# Antibody Fv variants against a Streptomyces DUF1918 protein

The binder, an antibody Fv, covers a patch of strands and loops on a DUF1918 domain-containing protein from Streptomyces. This surface is rich in aspartate and glutamate, with aromatic and aliphatic side chains among them. All structures and binding outcomes described here are computed predictions, and none comes from an assay.

Target: MSIEIGTRVRFTRGHSRAGQVGIVDDVDAFDDNSPYRVVDDEGEFLGWTGDVEPVTSASSDQHREALVTRAKELLAGTPHTVADIIAMANFLAGGDA

Starting Fv: VH: EVQLQQPGPVLVKPGASVRMSCKASGYTFTDYFMNWVKQSHGKSLEWIGIIDPKDGNFKYNQKFKGKATLTVDTSSSTAYMELNSLTSEDSAVYYCTREFSLKYAAASFDYWGQGTSVTVSS VL: DVVLTQTPLSLPVNIGDQASISCKSTKSLIFFNRKNRLDWYLQKPGQSPQLLIYLASNRYSGVPDRFSGSGSGTDFTLKISRVEAEDLGVYYCFQDASGYTFGSGTKLEIK

Predicted structure:
Amino acid sequence: MSIEIGTRVRFTRGHSRAGQVGIVDDVDAFDDNSPYRVVDDEGEFLGWTGDVEPVTSASSDQHREALVTRAKELLAGTPHTVADIIAMANFLAGGDA
Amino acid sequence: EVQLQQPGPVLVKPGASVRMSCKASGYTFTDYFMNWVKQSHGKSLEWIGIIDPKDGNFKYNQKFKGKATLTVDTSSSTAYMELNSLTSEDSAVYYCTREFSLKYAAASFDYWGQGTSVTVSS
Amino acid sequence: DVVLTQTPLSLPVNIGDQASISCKSTKSLIFFNRKNRLDWYLQKPGQSPQLLIYLASNRYSGVPDRFSGSGSGTDFTLKISRVEAEDLGVYYCFQDASGYTFGSGTKLEIK
Repeated sequence: MSIEIGTRVRFTRGHSRAGQVGIVDDVDAFDDNSPYRVVDDEGEFLGWTGDVEPVTSASSDQHREALVTRAKELLAGTPHTVADIIAMANFLAGGDA
Repeated sequence: EVQLQQPGPVLVKPGASVRMSCKASGYTFTDYFMNWVKQSHGKSLEWIGIIDPKDGNFKYNQKFKGKATLTVDTSSSTAYMELNSLTSEDSAVYYCTREFSLKYAAASFDYWGQGTSVTVSS
Repeated sequence: DVVLTQTPLSLPVNIGDQASISCKSTKSLIFFNRKNRLDWYLQKPGQSPQLLIYLASNRYSGVPDRFSGSGSGTDFTLKISRVEAEDLGVYYCFQDASGYTFGSGTKLEIK
């Protein structure tokens, strides 16, 4: 299993940072133990590890940001507040049921 | 006030192993990565590896994989490096160094031990 | 592997001179977070290395302002505006953009 530089990842359940999200910023494919260097969104070093997995869920932060963008598009040209944008984005998130 | 205390010089025979310590004080040991660096006489510095004291996760420079073993003892705030199967090429000064961990941090080494000189002699 | 090549290998100076040391990388040190991942260290005679500059241009705490770092991508420079006796020693650049690599070293010494 190989994760590329730039991939958004989550620390897996055996790690001291389990559940935390970061970005792979270096890869050493020949290291069986800790092939991935991970940083946070601000570039803070989170460590070398093998205990990460790609963030691939539709419920990711990227997906939520896309919903906010779409909500802004749907409300464009009408009077609205930031609260209206958030309410529309939440509606779009729940509308697939 | 941050200090990384390393033992003085050691003389060892070829084929032996040596384990050297790096005792940390003046900061929270588990909050900072510990790195090890080799300096051979008249040569540049070489990074050996890194260990996270929080959980013992490690990474080695491939050149030192199988040669060096990094461990930590959080109860004594001490990092260790063991070098095995020593040869004359292992004669060097070995430093432990703390990784500077602030926002936007690269792996920058802000505090260094004084170094342990290892001499491998038949 | 990234190779860092420093020039000159030896830089003789008089006290009070300006000094300039080059570090060239075989690969760009700018990562996706737009930071140049390059440090400068000084090793004085008989001492451990000490951090001077991180992320190409930021002075570490307590480092005099006569030290400045500049450059981007593959070409970096450390300048000392007015050399003092305590500045003598070997200067190393270091990168962590891809793996961990020290430069070849530049010895700053008295003419």

The prefixes H: and L: mark the binder's heavy and light chains, each numbered sequentially; target residues have no prefix. Each variant is made from and compared with the parent sequence, the best design up to that point.

## The light-chain loops and the D25 strand

The first variant is H:L102V + L:F32Y + L:G99S. H:L102 grazes E44, L:F32 rests against I23, D25 and V39, and the L:G99 backbone hydrogen-bonds to D26. Predicted binding is essentially preserved, and the parent sequence stays. The valine loses E44 and the tyrosine only brushes its neighbours, while H:Y104 gains a backbone hydrogen bond to G43. The serine keeps the D26 bond, which needs no particular side chain.

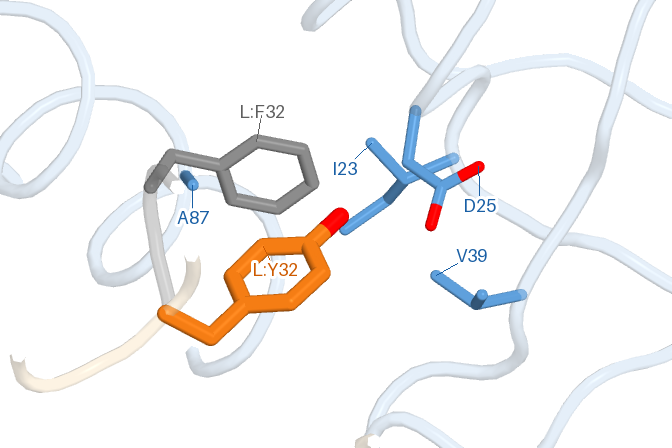
L:F32Y near I23, D25 and V39, with the old side chain in gray, the new one in orange and target residues in blue. Here and below, any dashes link polar atoms that lie close in one sampled model; the text goes by what most predictions agree on, which may be fewer bonds.

L:F32R + L:R37M + L:Y100F changes the same phenylalanine, an arginine that forms a salt bridge with D25, and a tyrosine that lies against W48 and hydrogen-bonds to it. This variant is predicted to bind less readily and is dropped. It has no reliable modelled pose, but methionine cannot form the salt bridge and phenylalanine lacks the hydroxyl, so either loss could contribute.

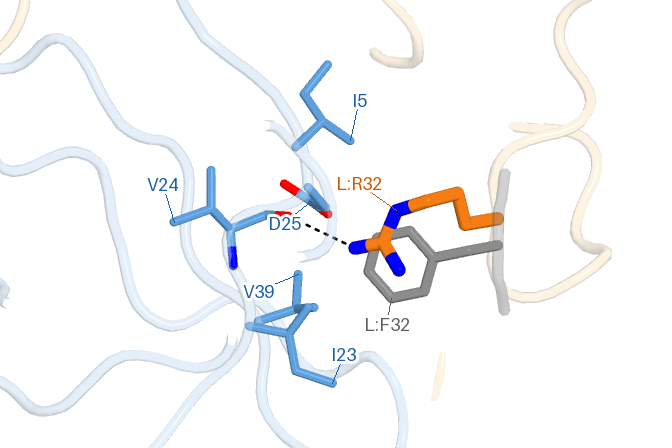
L:F32R with I5, I23, D25 and V39.

In H:S101T + L:D96S, the old serine lightly touches E44 and the old aspartate bonds to the target's R37 through its backbone. Introducing the pair raises predicted affinity, and both edits enter the parent sequence. Their own contacts are unchanged, but L:R37 gains a hydrogen bond to the G43 backbone and L:F31 trades I5 for V39. Removing a negative charge may suit this acidic surface, though neither edit is tested alone.

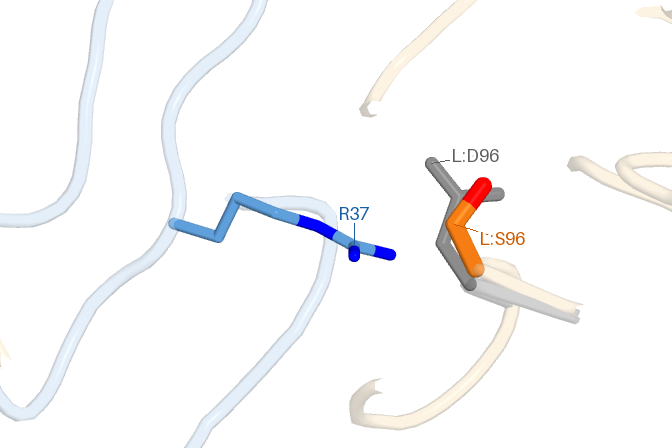
L:D96S beside the target's R37.

## Contacts around D25, D28 and W48

H:K59L + L:R37F + L:S98R replaces two salt-bridging residues and a serine that skims D26 and R37. H:K59 pairs with D28 and D31 and lies along W48, while L:R37 pairs with D25. The variant is expected to bind far less tightly and is discarded. No placement is dependable, but two hydrophobic replacements plausibly leave these aspartates without partners.

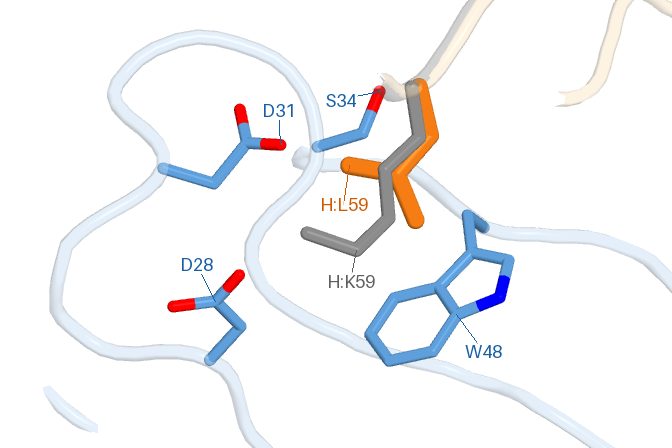
H:K59L with D28, D31, S34 and W48.

H:L102P + H:A106V + L:R37I alters a leucine now without a steady contact, an alanine at the edge of F45, and the arginine that holds D25 and G43. Predicted binding is greatly diminished, so the parent sequence stands. The pose is uncertain. Isoleucine cannot supply the arginine's polar bonds, and proline may also distort CDR-H3.

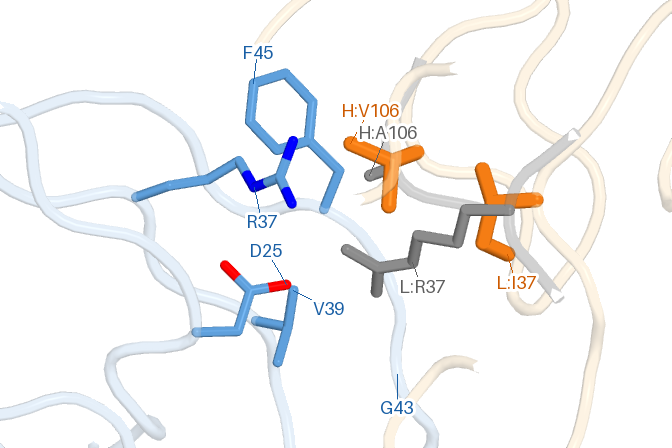
H:A106V and L:R37I with D25, R37, V39, G43 and F45.

The next variant is H:F33L + H:N57H + L:G99D + L:Y100M. H:F33 covers F45 and G47, and the other three residues hydrogen-bond to H15, D26 and W48, respectively. It is predicted to bind much less readily and is set aside. With no trustworthy pose, the cause is unresolved: two aromatic rings are lost, and a new carboxylate could repel D26.

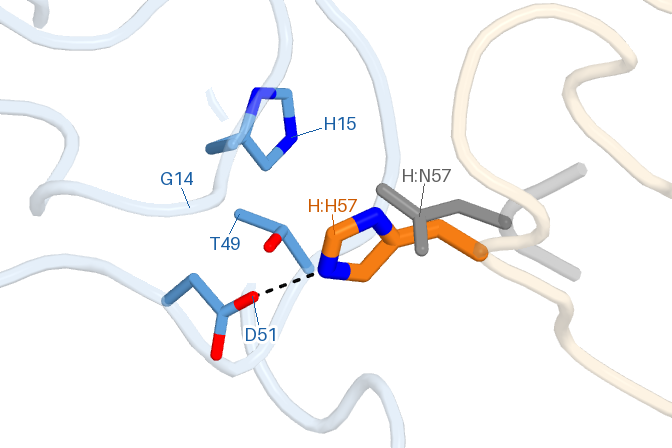
H:N57H with H15, T49 and D51.

H:F58Q + H:K59L + L:Y100I changes both residues flanking W48, along with H:F58, which touches N33 and makes backbone hydrogen bonds to N33 and S34. These edits sharply lower predicted affinity and are not kept. The complex cannot be modelled reliably. Glutamine could in principle keep the backbone bonds, making the lost lysine and tyrosine the likelier causes.

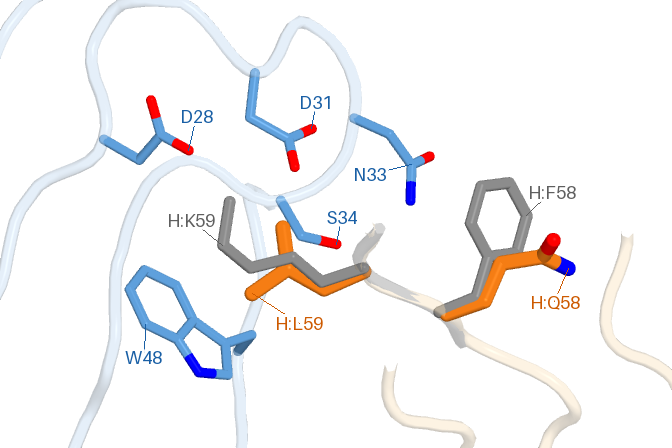
H:K59L and H:F58Q with D28, D31, N33, S34 and W48.

L:F31L + L:G99N replaces a ring lying over D25, V39 and G43, and the glycine bonded to D26. With these edits, binding is expected to be less tight, and the parent sequence is retained. No clear pose emerges to explain why. Serine was tolerated at L:99, but asparagine may be too large there.

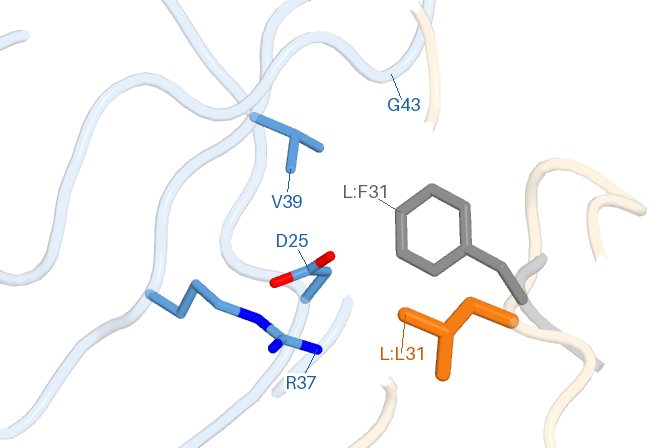
L:F31L with D25, R37, V39 and G43.

In H:K54E + H:A105I + L:R37N, the old lysine touches S16 near the like-charged R17, the alanine has no lasting contact, and the arginine again holds D25 and G43. Predicted binding is strongly diminished, and the variant is rejected. Its pose is doubtful. Any benefit of an acid near R17 may be outweighed by a short, neutral asparagine opposite D25.

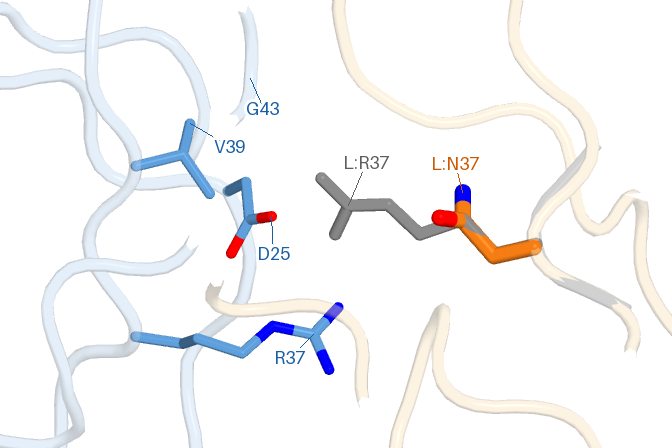
L:R37N with D25, R37, V39 and G43.

## The heavy-chain loops and the tip of CDR-L1

H:N57E + H:K103P + H:A106V changes the asparagine bonded to H15, a lysine salt-bridged to E42, and the alanine beside F45. The variant is predicted to bind more readily and becomes the parent sequence. The longer glutamate touches and hydrogen-bonds to both H15 and T49, despite the nearby charge of D51. The valine settles against R37 and F45, the proline skims E42 to E44, and H:Y104 meets G43.

These gains may outweigh the loss of the E42 salt bridge, the H:Q62 bond to F30 and light-chain packing against V39. The return of H:A106V also suggests that the other edits caused its earlier variant's drop.

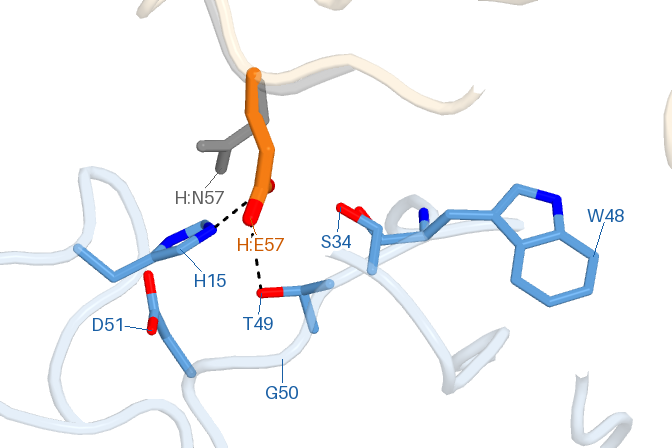
H:N57E with H15, W48, T49 and D51.

H:E57H + L:F32I replaces the new glutamate at H15 and T49, and a phenylalanine now modelled against F91 and L92, outside the main patch. Introducing them lowers predicted affinity, so neither is kept. The histidine touches H15 and bonds to D51 but loses the hydrogen bonds to H15 and T49, and the isoleucine finds no stable partner. The D51 bond seems insufficient compensation.

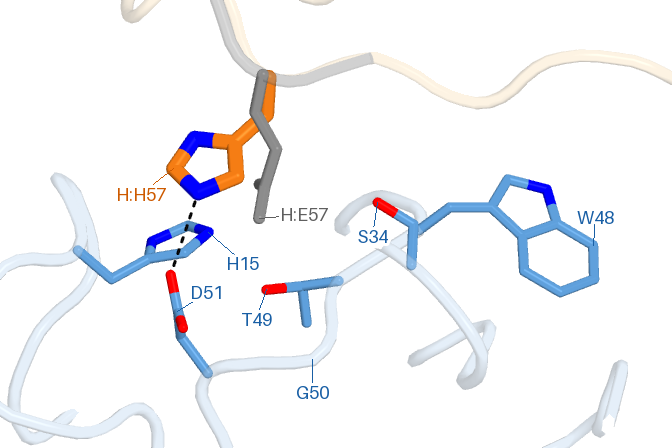
H:E57H with H15, T49, G50 and D51.

H:K59L + L:R34T + L:Y100F changes the lysine paired with D28 and D31, an arginine grazing T78, and the tyrosine at W48. Binding is expected to be far less tight, and the parent sequence stays. No credible pose is obtained. Every variant containing H:K59L shows a large predicted loss, which points to its salt bridges, although other edits always accompany it.

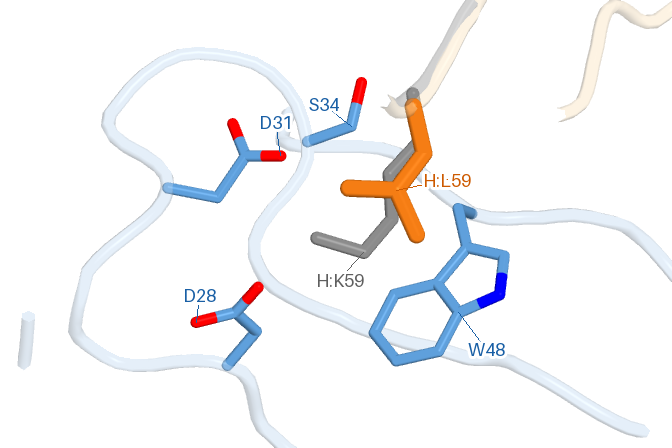
H:K59L among D28, D31, S34 and W48.

L:F31S + L:F32I removes neighbouring rings, the first against D25 and the second against F91 and L92. Predicted binding is enhanced, and both edits are carried forward. The serine makes no steady contact, while the isoleucine now sits against G6 and D25. Since L:F32I found no partner beside L:F31, the smaller neighbour may give it room to reach the strands.

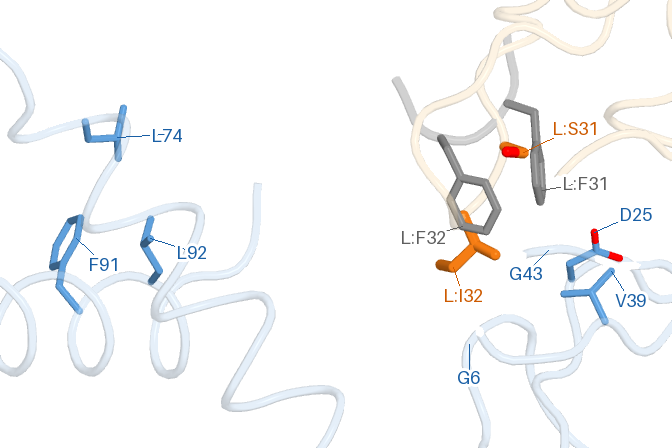
L:F32I and L:F31S with G6, D25, V39, F91 and L92.

## The F45 strand and the V39 edge

In H:F33Y + L:S98K, the old phenylalanine spans F45, L46 and G47, and the serine lightly meets D26 and R37. The variant is predicted to bind less readily and is dropped. The tyrosine bonds to the L46 backbone, and the lysine pairs with D26 and bonds to the V27 backbone, while H:Y104 loses its packing against G43. The contacts do not readily explain the result, though new polar bonds may fail to repay the cost of shedding water.

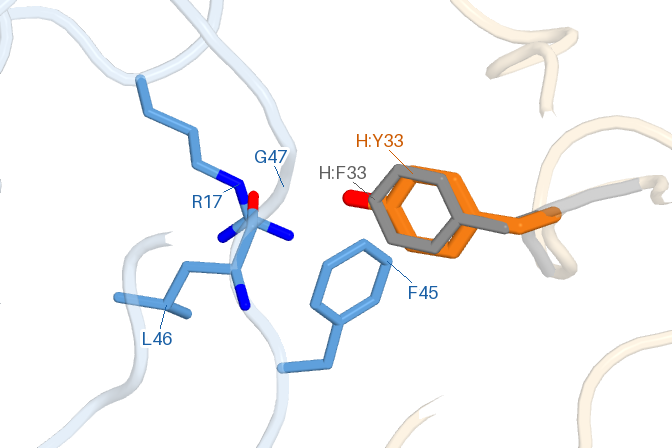
H:F33Y with R17, F45, L46 and G47.

H:L102G + L:R37G strips the side chains from a leucine brushing E44 and the arginine paired with D25. This lowers predicted affinity, leaving the parent sequence unchanged. H:G102 still brushes E44, but L:G37 makes no lasting contact and L:I32 loses G6. The missing salt bridge is a likely cause, perhaps with added loop flexibility.

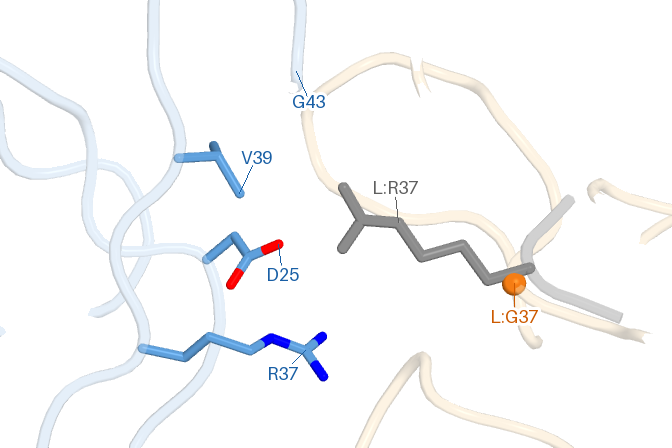
L:R37G with D25, R37, V39 and G43.

The next variant is H:Y32H + H:T101N + L:N33L + L:R34G. H:Y32 has no steady contact, H:T101 rests on E44, L:N33 grazes V39 and G43, and L:R34 forms a salt bridge with E73, outside the main patch. With these edits, the binder is expected to bind more tightly, and all four join the parent sequence. Only the leucine touches the target, lightly, across I23, V39, D40, D41 and G43. It may suit the hydrophobic I23 and V39, but such faint contacts do not clearly account for the gain.

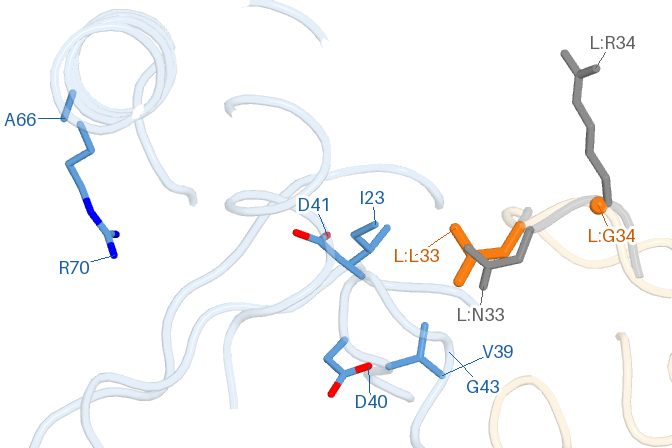
L:N33L and L:R34G with I23, V39, D40, D41 and G43.

H:F33P + L:L33G replaces the ring over F45 and G47 and the leucine just introduced. Predicted binding is diminished, and the edits are discarded. The proline reaches only F45 and the glycine has no stable contact. Packing of H:E57 against T49 and H:E99 against F45 is lost, as is the H:F58 bond to N33. New contacts with H15, D31 and E42 apparently do not make up for this.

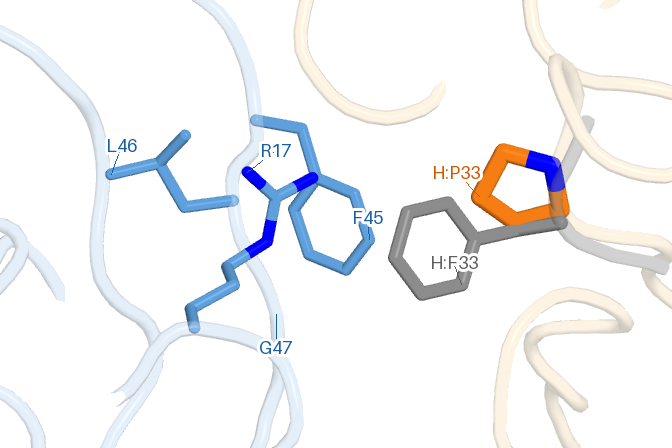
H:F33P with R17, F45, L46 and G47.

H:N101T + L:R37H restores threonine at a position with no steady contact and replaces the arginine paired with D25. The variant is predicted to bind less readily and is not kept. Neither new residue holds the target. Histidine is shorter than arginine and mostly neutral, so the lost salt bridge is the likeliest explanation.

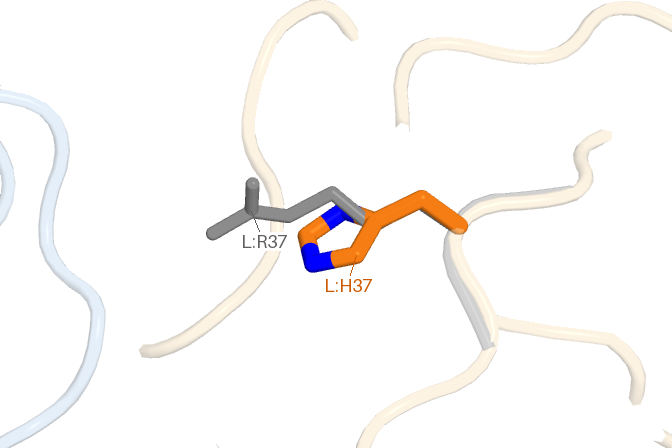
Close-up of L:R37H, with no target residue near enough to be drawn.

## What the predictions favor

The best design is the parent sequence established by H:Y32H + H:T101N + L:N33L + L:R34G. It also retains H:N57E + H:K103P + H:A106V + L:F31S + L:F32I + L:D96S. Its modelled interface is confident, and it is predicted to bind far better than the starting Fv.

Final Fv: VH: EVQLQQPGPVLVKPGASVRMSCKASGYTFTDHFMNWVKQSHGKSLEWIGIIDPKDGEFKYNQKFKGKATLTVDTSSSTAYMELNSLTSEDSAVYYCTREFNLPYAVASFDYWGQGTSVTVSS VL: DVVLTQTPLSLPVNIGDQASISCKSTKSLISILGKNRLDWYLQKPGQSPQLLIYLASNRYSGVPDRFSGSGSGTDFTLKISRVEAEDLGVYYCFQSASGYTFGSGTKLEIK

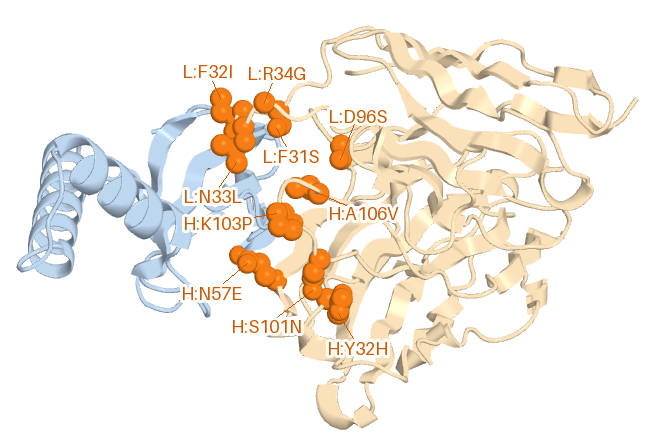
The whole final complex, with the target in pale blue, the binder in pale orange and side chains that differ from the start as orange spheres.

The predictions favor long, positive side chains opposite the target's aspartates: lysine at H:59 for D28 and D31, and arginine at L:37 for D25, even with the target's R37 nearby. They favor hydrophobic cover for F45 from H:F33, H:I50 and H:V106, and tyrosine at L:100 to bond with W48. Glutamate at H:57 links H15 and T49, while H:D55 bonds to S16. In CDR-L1, the favored arrangement has a small residue at L:31, aliphatic ones at L:32 and L:33, and glycine at L:34.

Backbone hydrogen bonds from H:58, H:104, L:96, L:97 and L:99 complete the interface, and L:99 appears best kept small. The predictions argue against replacing H:K59, L:R37, H:F33 or L:Y100, since every variant that does so fares worse, although no edit is tested alone. They also caution against judging by salt bridges alone: those to E42 and E73 are lost in improved variants, whereas a new one to D26 accompanies weaker predicted binding.